User: The target is an HTH hxlR-type domain-containing protein from Bacteroidota: MRKTNSTNSLNEQVLAAHCGVTFAMTLLTGRWKINVLWMLKNGVNRYGQLKNKIAGISEKMLTERLRELEAEGLVIRKDLQTIPPHVEYELSEAGRLLAPILDQLSDWGDEVRFLVPAQSTN

The starting nanobody is: QVQLVESGGGLVQAGGSLRLSCAASGSIFYYLYMGWYRQAPGKQRELVAAINDRGLTVYGDFVKGRFTISRGNAKNTVYLQMNSLSVEDTAVYYCAAWNDGASDDDYAYWGQGTQVTVSS

Here is the predicted structure of the unmutated complex.
């Protein structure tokens, strides 16, 4: 059973049911999650490469994010059953629909970073 | 840190059986695969069996149905049931855990090994 501010959690569920942006945020919120999606979109498909390219991510966090993204239907894990084992990750059909949106988000971020007050990066 | 401890090795007659166990300390949930490699004197280490976080298993070609890998109920222990053993199975058997193929990411963790000796 999750421990929540029950009123806030219920309000978020209601908003997600009626607003596509709110629903999208339920899928995309979480440390490193959008970074994993970005790397997959750009063709980085092996666990070790993801770990190396996402600075500061731990093995625990990477494994958890990949399992979450797969459970949410945005990422597919392909176990090729070779000897030794070979695993690849890719965006699902739903995840691929996000790819051009991530490009636009990146472009928007690049355009506005000098138009907004200095931000704490993390 | 993950630590892997093997047990169950020893001396056995050809045609016999052994059951190897590997216990992981700490949380092993982050690793997609656990399994067993072996190394005979003068030979390269080779995959015996692996099992992933969903129960998918792979076996080295030399196993030919004689060995079965499984996980315990708590998922921090891996077993290798070895049947119909022959002298060629004599080696040190190592437990390992990893998230990618060992050749691709260097994140494999290794136990200290347990000796299996099959006498004719």
């Amino acid at each position: 059973m999750r421990k929540t501010n029950s009123t806030n959690s219920l309000n978020e569920q209601v908003l997600a049911a009626h607003c596509g942006v709110t629903f999208a945020m339920t899928l995309l919120t979480g440390r490193w999650k959008i970074n994993v999606l970005w790397m997959l979109k750009n063709g980085v498909n092996r666990y070790g490469q993801l770990k190396n390219k996402i600075a500061g991510i731990s093995e625990k966090m990477l494994t958890e994010r990949l399992r979450e993204l797969e459970a949410e239907g945005l990422v597919i894990r392909k176990d090729l059953q070779t000897i030794p084992p070979h695993v690849e990750y890719e965006l699902s059909e739903a995840g691929r629909l996000l790819a051009p949106i991530l490009d636009q988000l990146s472009d928007w971020g690049d355009e506005v970073r000098f138009l907004v007050p200095a931000q704490s990066t993390n | 840190q993950v630590q892997l401890v093997e047990s169950g090795g020893g001396l056995v007659q050809a045609g016999g059986s052994l059951r190897l166990s590997c216990a992981a300390s700490g949380s092993i949930f982050y690793y997609l695969y656990m399994g067993w490699y072996r190394q005979a004197p003068g030979k390269q280490r080779e995959l015996v069996a692996a099992i992933n976080d969903r129960g998918l298993t792979v076996y080295g070609d030399f196993v030919k149905g004689r060995f079965t890998i499984s996980r315990g109920n708590a998922k921090n222990t891996v077993y290798l049931q070895m049947n119909s053993l022959s002298v060629e199975d004599t080696a040190v058997y190592y437990c390992a855990a990893w998230n990618d193929g060992a050749s691709d990411d260097d994140y494999a963790y290794w136990g200290q090994g347990t000796q299996v000796t099959v006498s004719s």

Reply: Every structure and binding outcome here is computed rather than measured.

User: Numbering each chain sequentially, the first round makes S103→D in the binder's CDR3, where serine has no stable target contact. What happens?

Reply: The modelled interface improves, and this becomes the template, the design that further substitutions build on. D103 has no lasting contact either, but binder Y30 gains a hydrogen bond to target E64, so the benefit may be indirect.

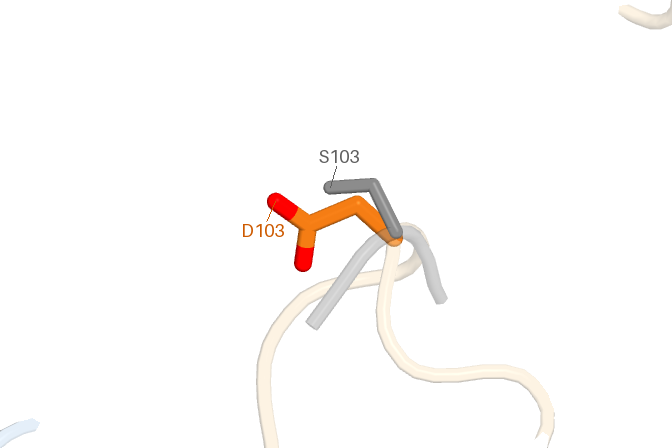
S103→D is shown with the old side chain gray and the new one orange, with no target residue (blue in close-ups) near enough to draw. The close-ups each come from a single predicted structure, whose polar contacts are dashed; the description keeps to bonds found in a majority of the models.

User: What about L32→W in CDR1 with L56→Y in CDR2? L32 rests against target R77, and L56 against target D79 and Q81.

Reply: The pair scores below the template and is dropped. W32 keeps the R77 contact and hydrogen-bonds to target D79, while Y56 bonds to the backbone of target Q81. However, binder Y31 loses target E59, suggesting that accommodating the larger rings costs contacts elsewhere.

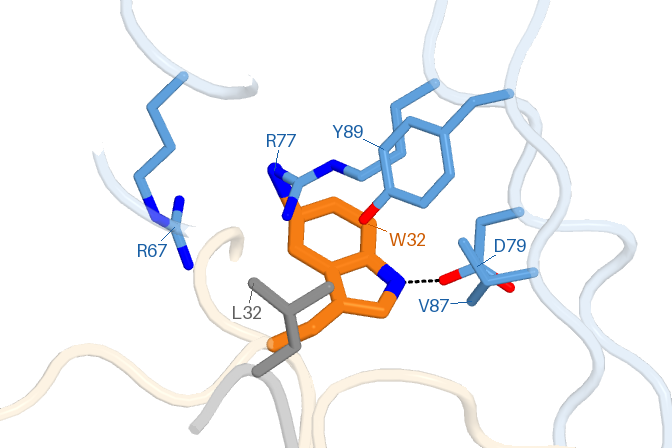
L32→W is shown with target R67, R77, D79, V87 and Y89.

User: CDR2's D53 forms salt bridges with target R67 and R77. How does D53→W fare?

Reply: Predicted binding is much weaker, and the binder cannot be placed reliably. A bulky neutral ring probably cannot replace a carboxylate that pairs with two arginines.

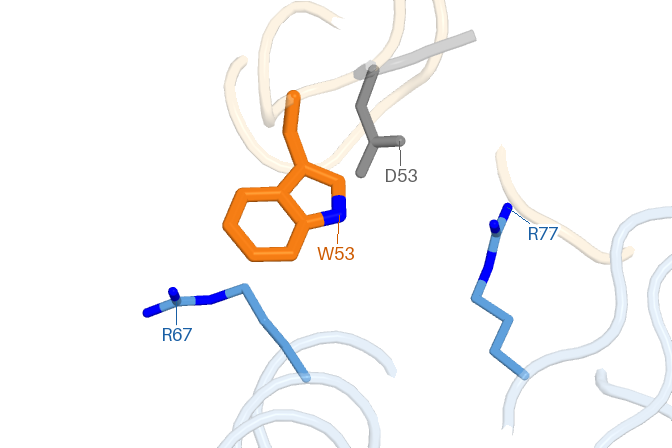
D53→W appears beside target R67 and R77.

User: Next come R54→Y and Y107→F. CDR2's R54 pairs with target E70 but sits near the like-charged R77. CDR3's Y107 contacts target G48, K51 and E59 and hydrogen-bonds to target N52.

Reply: The calculation strongly disfavors the pair and yields no dependable arrangement. Losing the salt bridge or the tyrosine hydroxyl could matter, but this round cannot separate them.

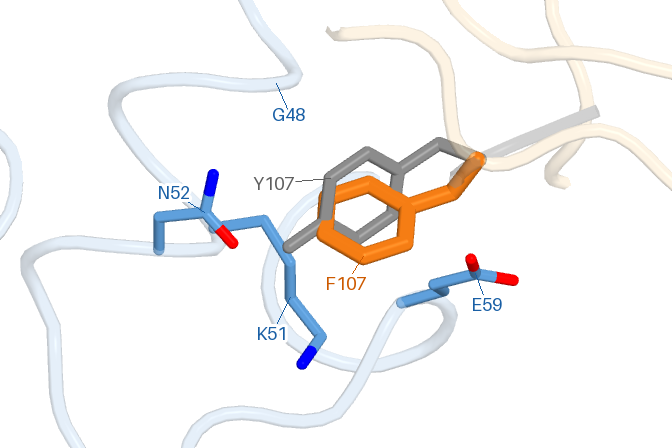
Y107→F is drawn with target G48, K51, N52 and E59.

User: And Y31→N with Y109→F? CDR1's Y31 lies against target E59 and hydrogen-bonds to it, while CDR3's Y109 only grazes it.

Reply: The modelled interface deteriorates sharply, leaving the new contacts uncertain. Both substitutions alter tyrosines near target E59, so disruption there is plausible, though neither can be singled out.

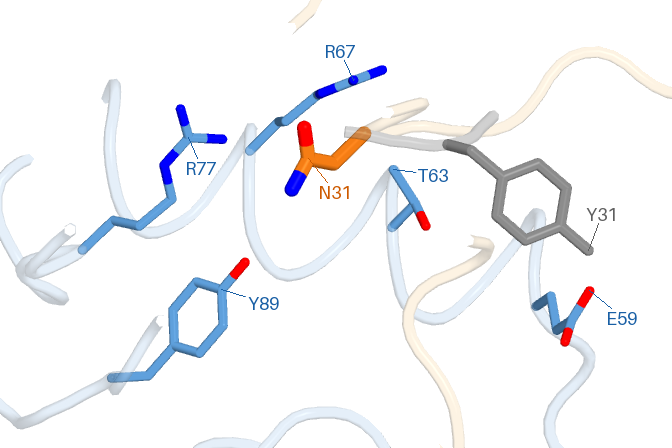
Y31→N is laid onto the earlier design's pose, with target E59, T63, R67, R77 and Y89.

User: Suppose R54→Y, at the salt bridge to target E70, comes with V58→A in CDR2, where valine touches target I83?

Reply: This scores far below the template, with no trustworthy placement. Alanine offers less nonpolar surface than valine, which may contribute, but its effect is entangled with that of Y54.

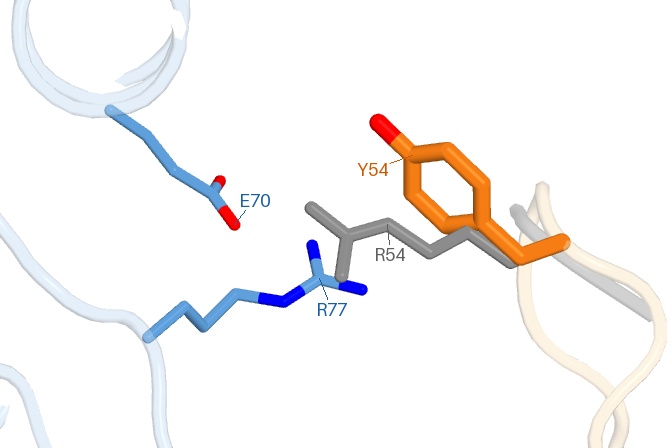
R54→Y is overlaid on the earlier design's pose, beside target E70 and R77.

User: What do I28→Q and L56→S do? CDR1's I28 has no persistent contact, and L56 leans on target D79 and Q81.

Reply: Predicted binding is far weaker, and the geometry is unresolved. Serine may be too small to replace leucine's packing, although Q28 could share responsibility.

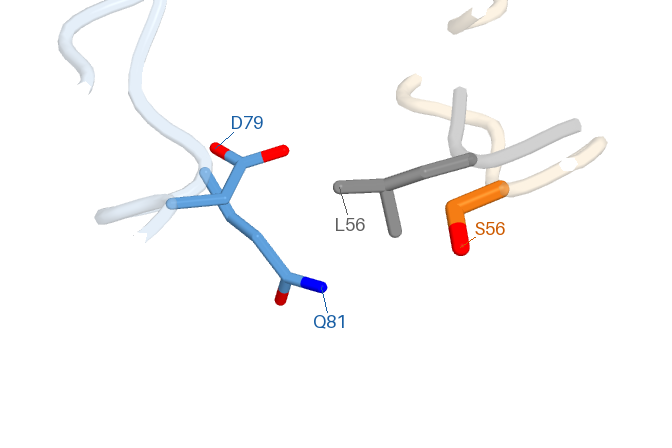
L56→S is shown with target D79 and Q81.

User: The binder's N52, in CDR2, hydrogen-bonds to target D79. What follows from N52→T?

Reply: The modelled interface deteriorates. The binder sits differently, with T52 touching and hydrogen-bonding to target Q81 instead. Asparagine's amide probably has the reach and geometry to suit D79.

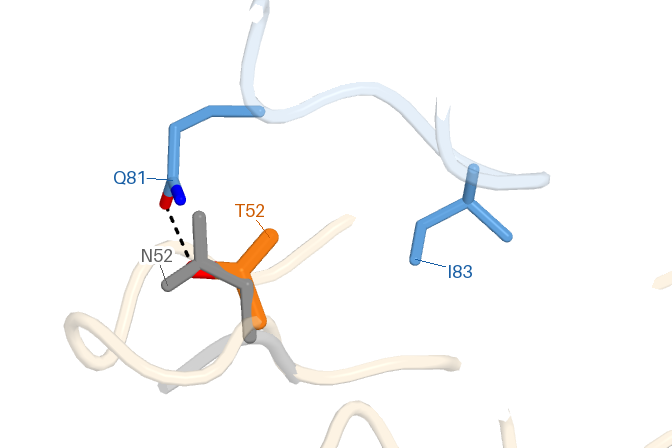
N52→T appears with target Q81 and I83, the old binder laid onto the new pose.

User: CDR2's Y59 just brushes target I83. How about Y59→G?

Reply: It is disfavored by the calculation, and no reliable complex emerges. So marginal a contact does not explain the result; the ring may instead support the nanobody's own structure.

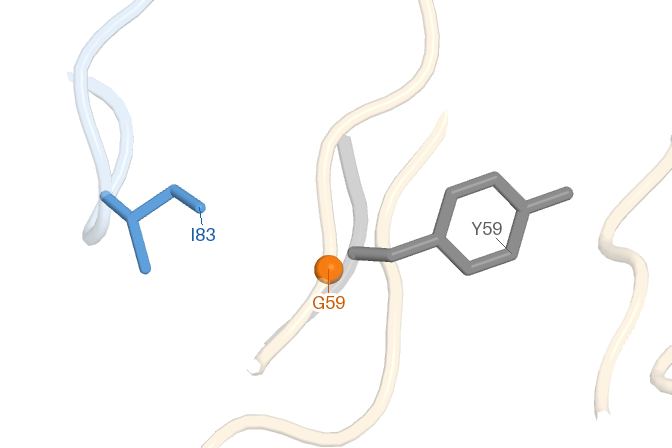
Y59→G is drawn beside target I83.

User: What does L32→W do alone, replacing the leucine against target R77?

Reply: It scores below the template, with uncertain contacts. Tryptophan therefore carries a cost even without L56→Y, perhaps because leucine's shape fits this spot better.

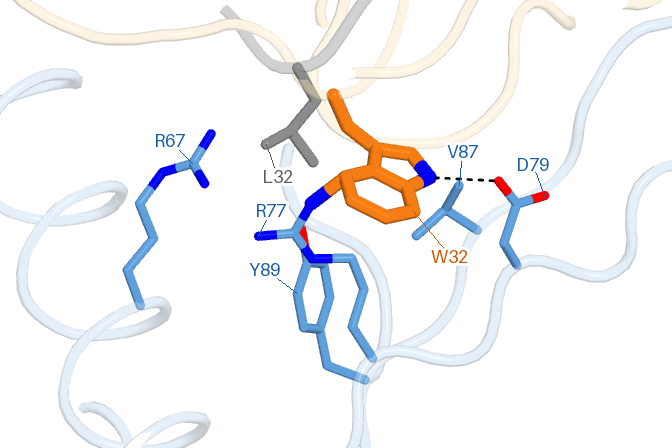
L32→W appears among target R67, R77, D79, V87 and Y89.

User: CDR1's Y30 contacts target K60, T63 and E64, hydrogen-bonding to E64 and, through its backbone, to T63. What about Y30→F?

Reply: Predicted binding is weaker, and the binder's position is unclear. Only the hydroxyl is removed, which points to the bond with E64 as useful in this template.

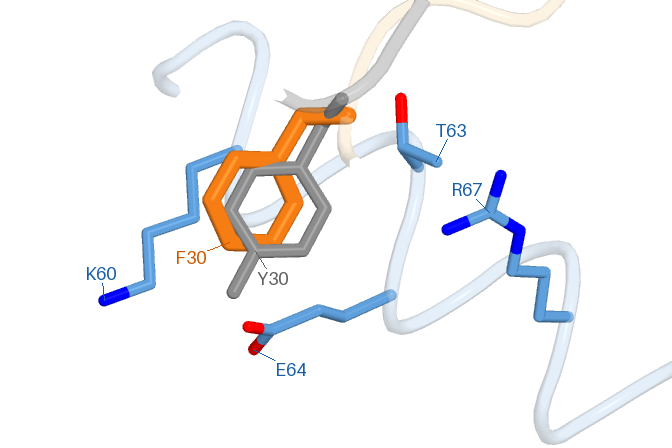
Y30→F is shown with target K60, T63, E64 and R67.

User: And binder N52→H, again replacing the hydrogen-bond partner of target D79?

Reply: The calculation disfavors it and settles on no clear arrangement. Histidine, like threonine, can form hydrogen bonds, so asparagine's particular shape seems to matter.

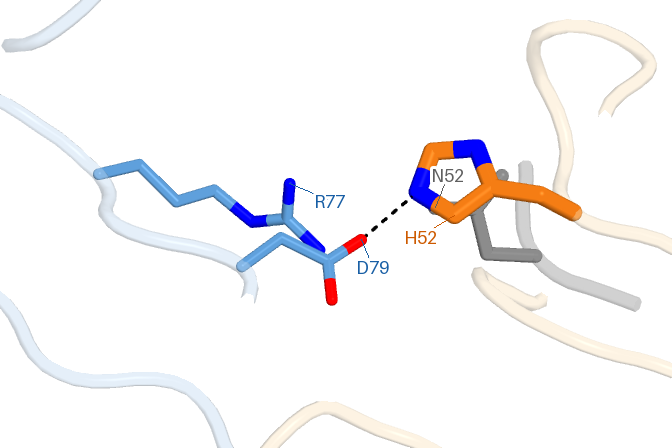
N52→H is drawn with target R77 and D79.

User: This round combines L32→E and Y59→T. The leucine lies against target R77, and the tyrosine skims target I83.

Reply: The pair scores far below the template, which still carries only S103→D. No dependable contacts can be read. Glutamate might seem suited to an arginine, but it may sacrifice leucine's nonpolar fit, and losing the ring at 59 could also hurt.

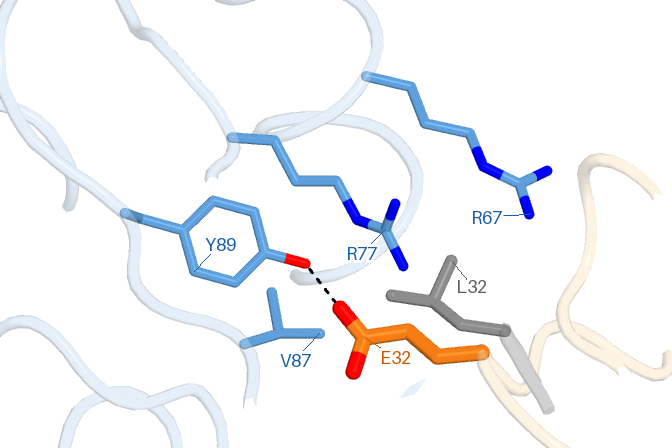
L32→E appears with target R67, R77, V87 and Y89.

User: How do I28→D and G101→L fare? I28 has no regular partner, and CDR3's G101 lightly touches target R46 and P85.

Reply: Predicted binding is stronger, and both join the template. D28 rests against target K60 and forms a salt bridge with it, while L101 only grazes target R46 and P84. CDR1's contacts also shift: F29 now meets target E59, K60 and T63, while Y30 releases K60 and T63. The new charge pair is a plausible reason, though neither substitution is tested alone.

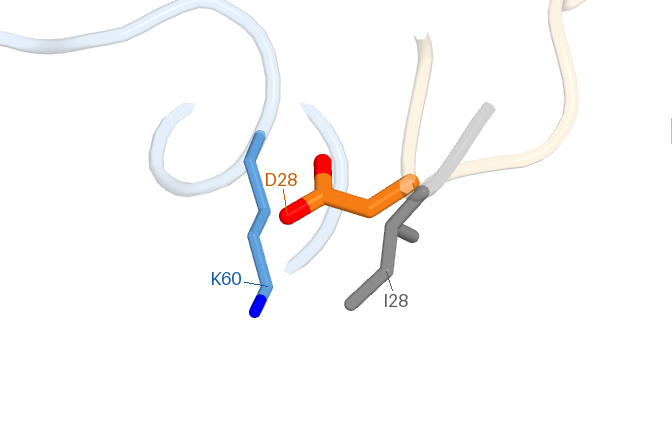
I28→D is shown beside target K60.

User: What about Y33→F with R54→Y? CDR1's Y33 hydrogen-bonds to target D79 and contacts D79 and P85. R54 pairs with target E70 while lying against the positive R77.

Reply: The calculation favors this pair, making it the new template. F33 gives up D79 and nestles against target P85, H86 and V87. Y54 hydrogen-bonds to E70 and stays against R77. Elsewhere, binder Y30, A50 and V58 gain target R67, P85 and Q81 respectively, while binder L32 loses R77 and V87, and V58 loses I83.

Better nonpolar packing and relief of charge repulsion may both help. Since R54→Y also appears in two strongly disfavored pairs, either its partners there are responsible or its value depends on context.

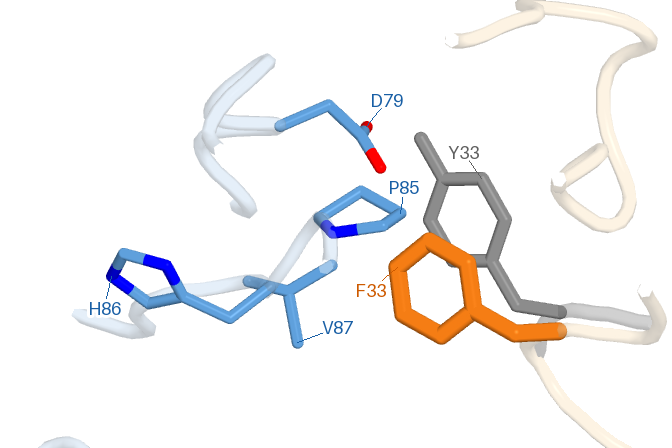
Y33→F is drawn with target D79, P85, H86 and V87.

User: And Y31→F with V58→A? Y31 now only brushes target E59 and R67, while V58 sits against target Q81 and P85.

Reply: The modelled interface deteriorates greatly, with no credible placement, so the template stays. Both pairs containing V58→A fare badly, suggesting that valine's packing matters, although Y31→F may contribute here.

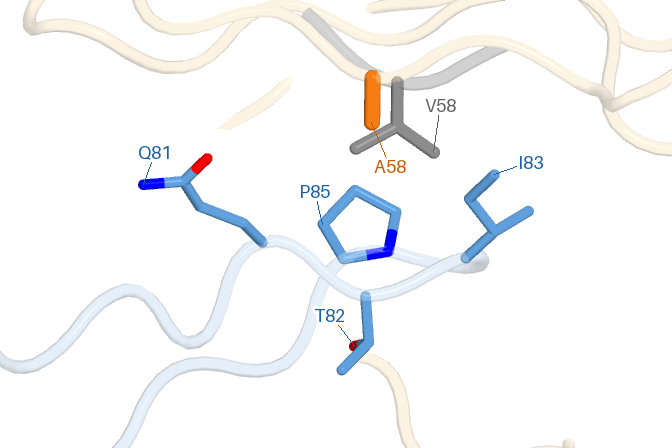
V58→A appears with target Q81, T82, I83 and P85.

User: Which design comes out best overall?

Reply: The one carrying I28→D, Y33→F, R54→Y, G101→L and S103→D scores far above the start, with moderate confidence in its predicted interface: QVQLVESGGGLVQAGGSLRLSCAASGSDFYYLFMGWYRQAPGKQRELVAAINDYGLTVYGDFVKGRFTISRGNAKNTVYLQMNSLSVEDTAVYYCAAWNDLADDDDYAYWGQGTQVTVSS

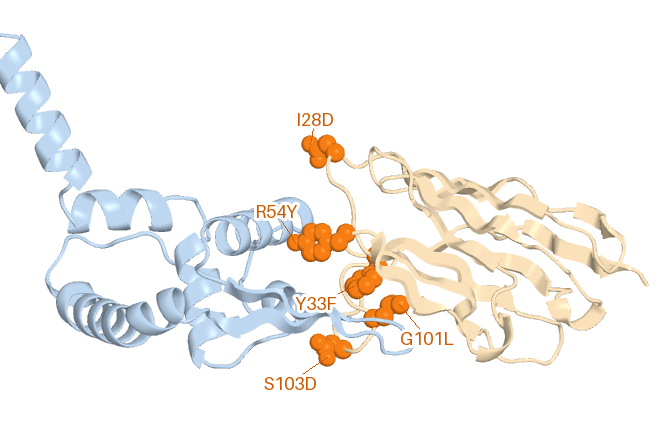
The whole complex shows the target in pale blue and the binder in pale orange, with side chains that differ from the start as orange spheres.

User: What does this target want from a binder?

Reply: The predictions favor acidic side chains facing its basic ones: binder D53 with target R67 and R77, D28 with target K60, and D100 with target R46. Of these, only D53 is probed alone. They also favor asparagine at binder 52 for target D79, tyrosine at 30, and aspartate at 103 despite its lack of direct contact.

In the best model, binder F33, L47, A50, V58, W98 and L101 supply nonpolar surface around the target's I83–P85 loop, and F29 covers the helical stretch at target E59, K60 and T63. Binder Y54, favored together with F33, reaches target E70 without putting positive charge beside R77.

The calculations argue against tryptophan at binder 32 or 53, threonine or histidine at 52, phenylalanine at 30 and glycine at 59. Shrinking binder L56 or V58, or replacing Y31, Y107 or Y109, also looks risky, though that evidence comes only from paired substitutions.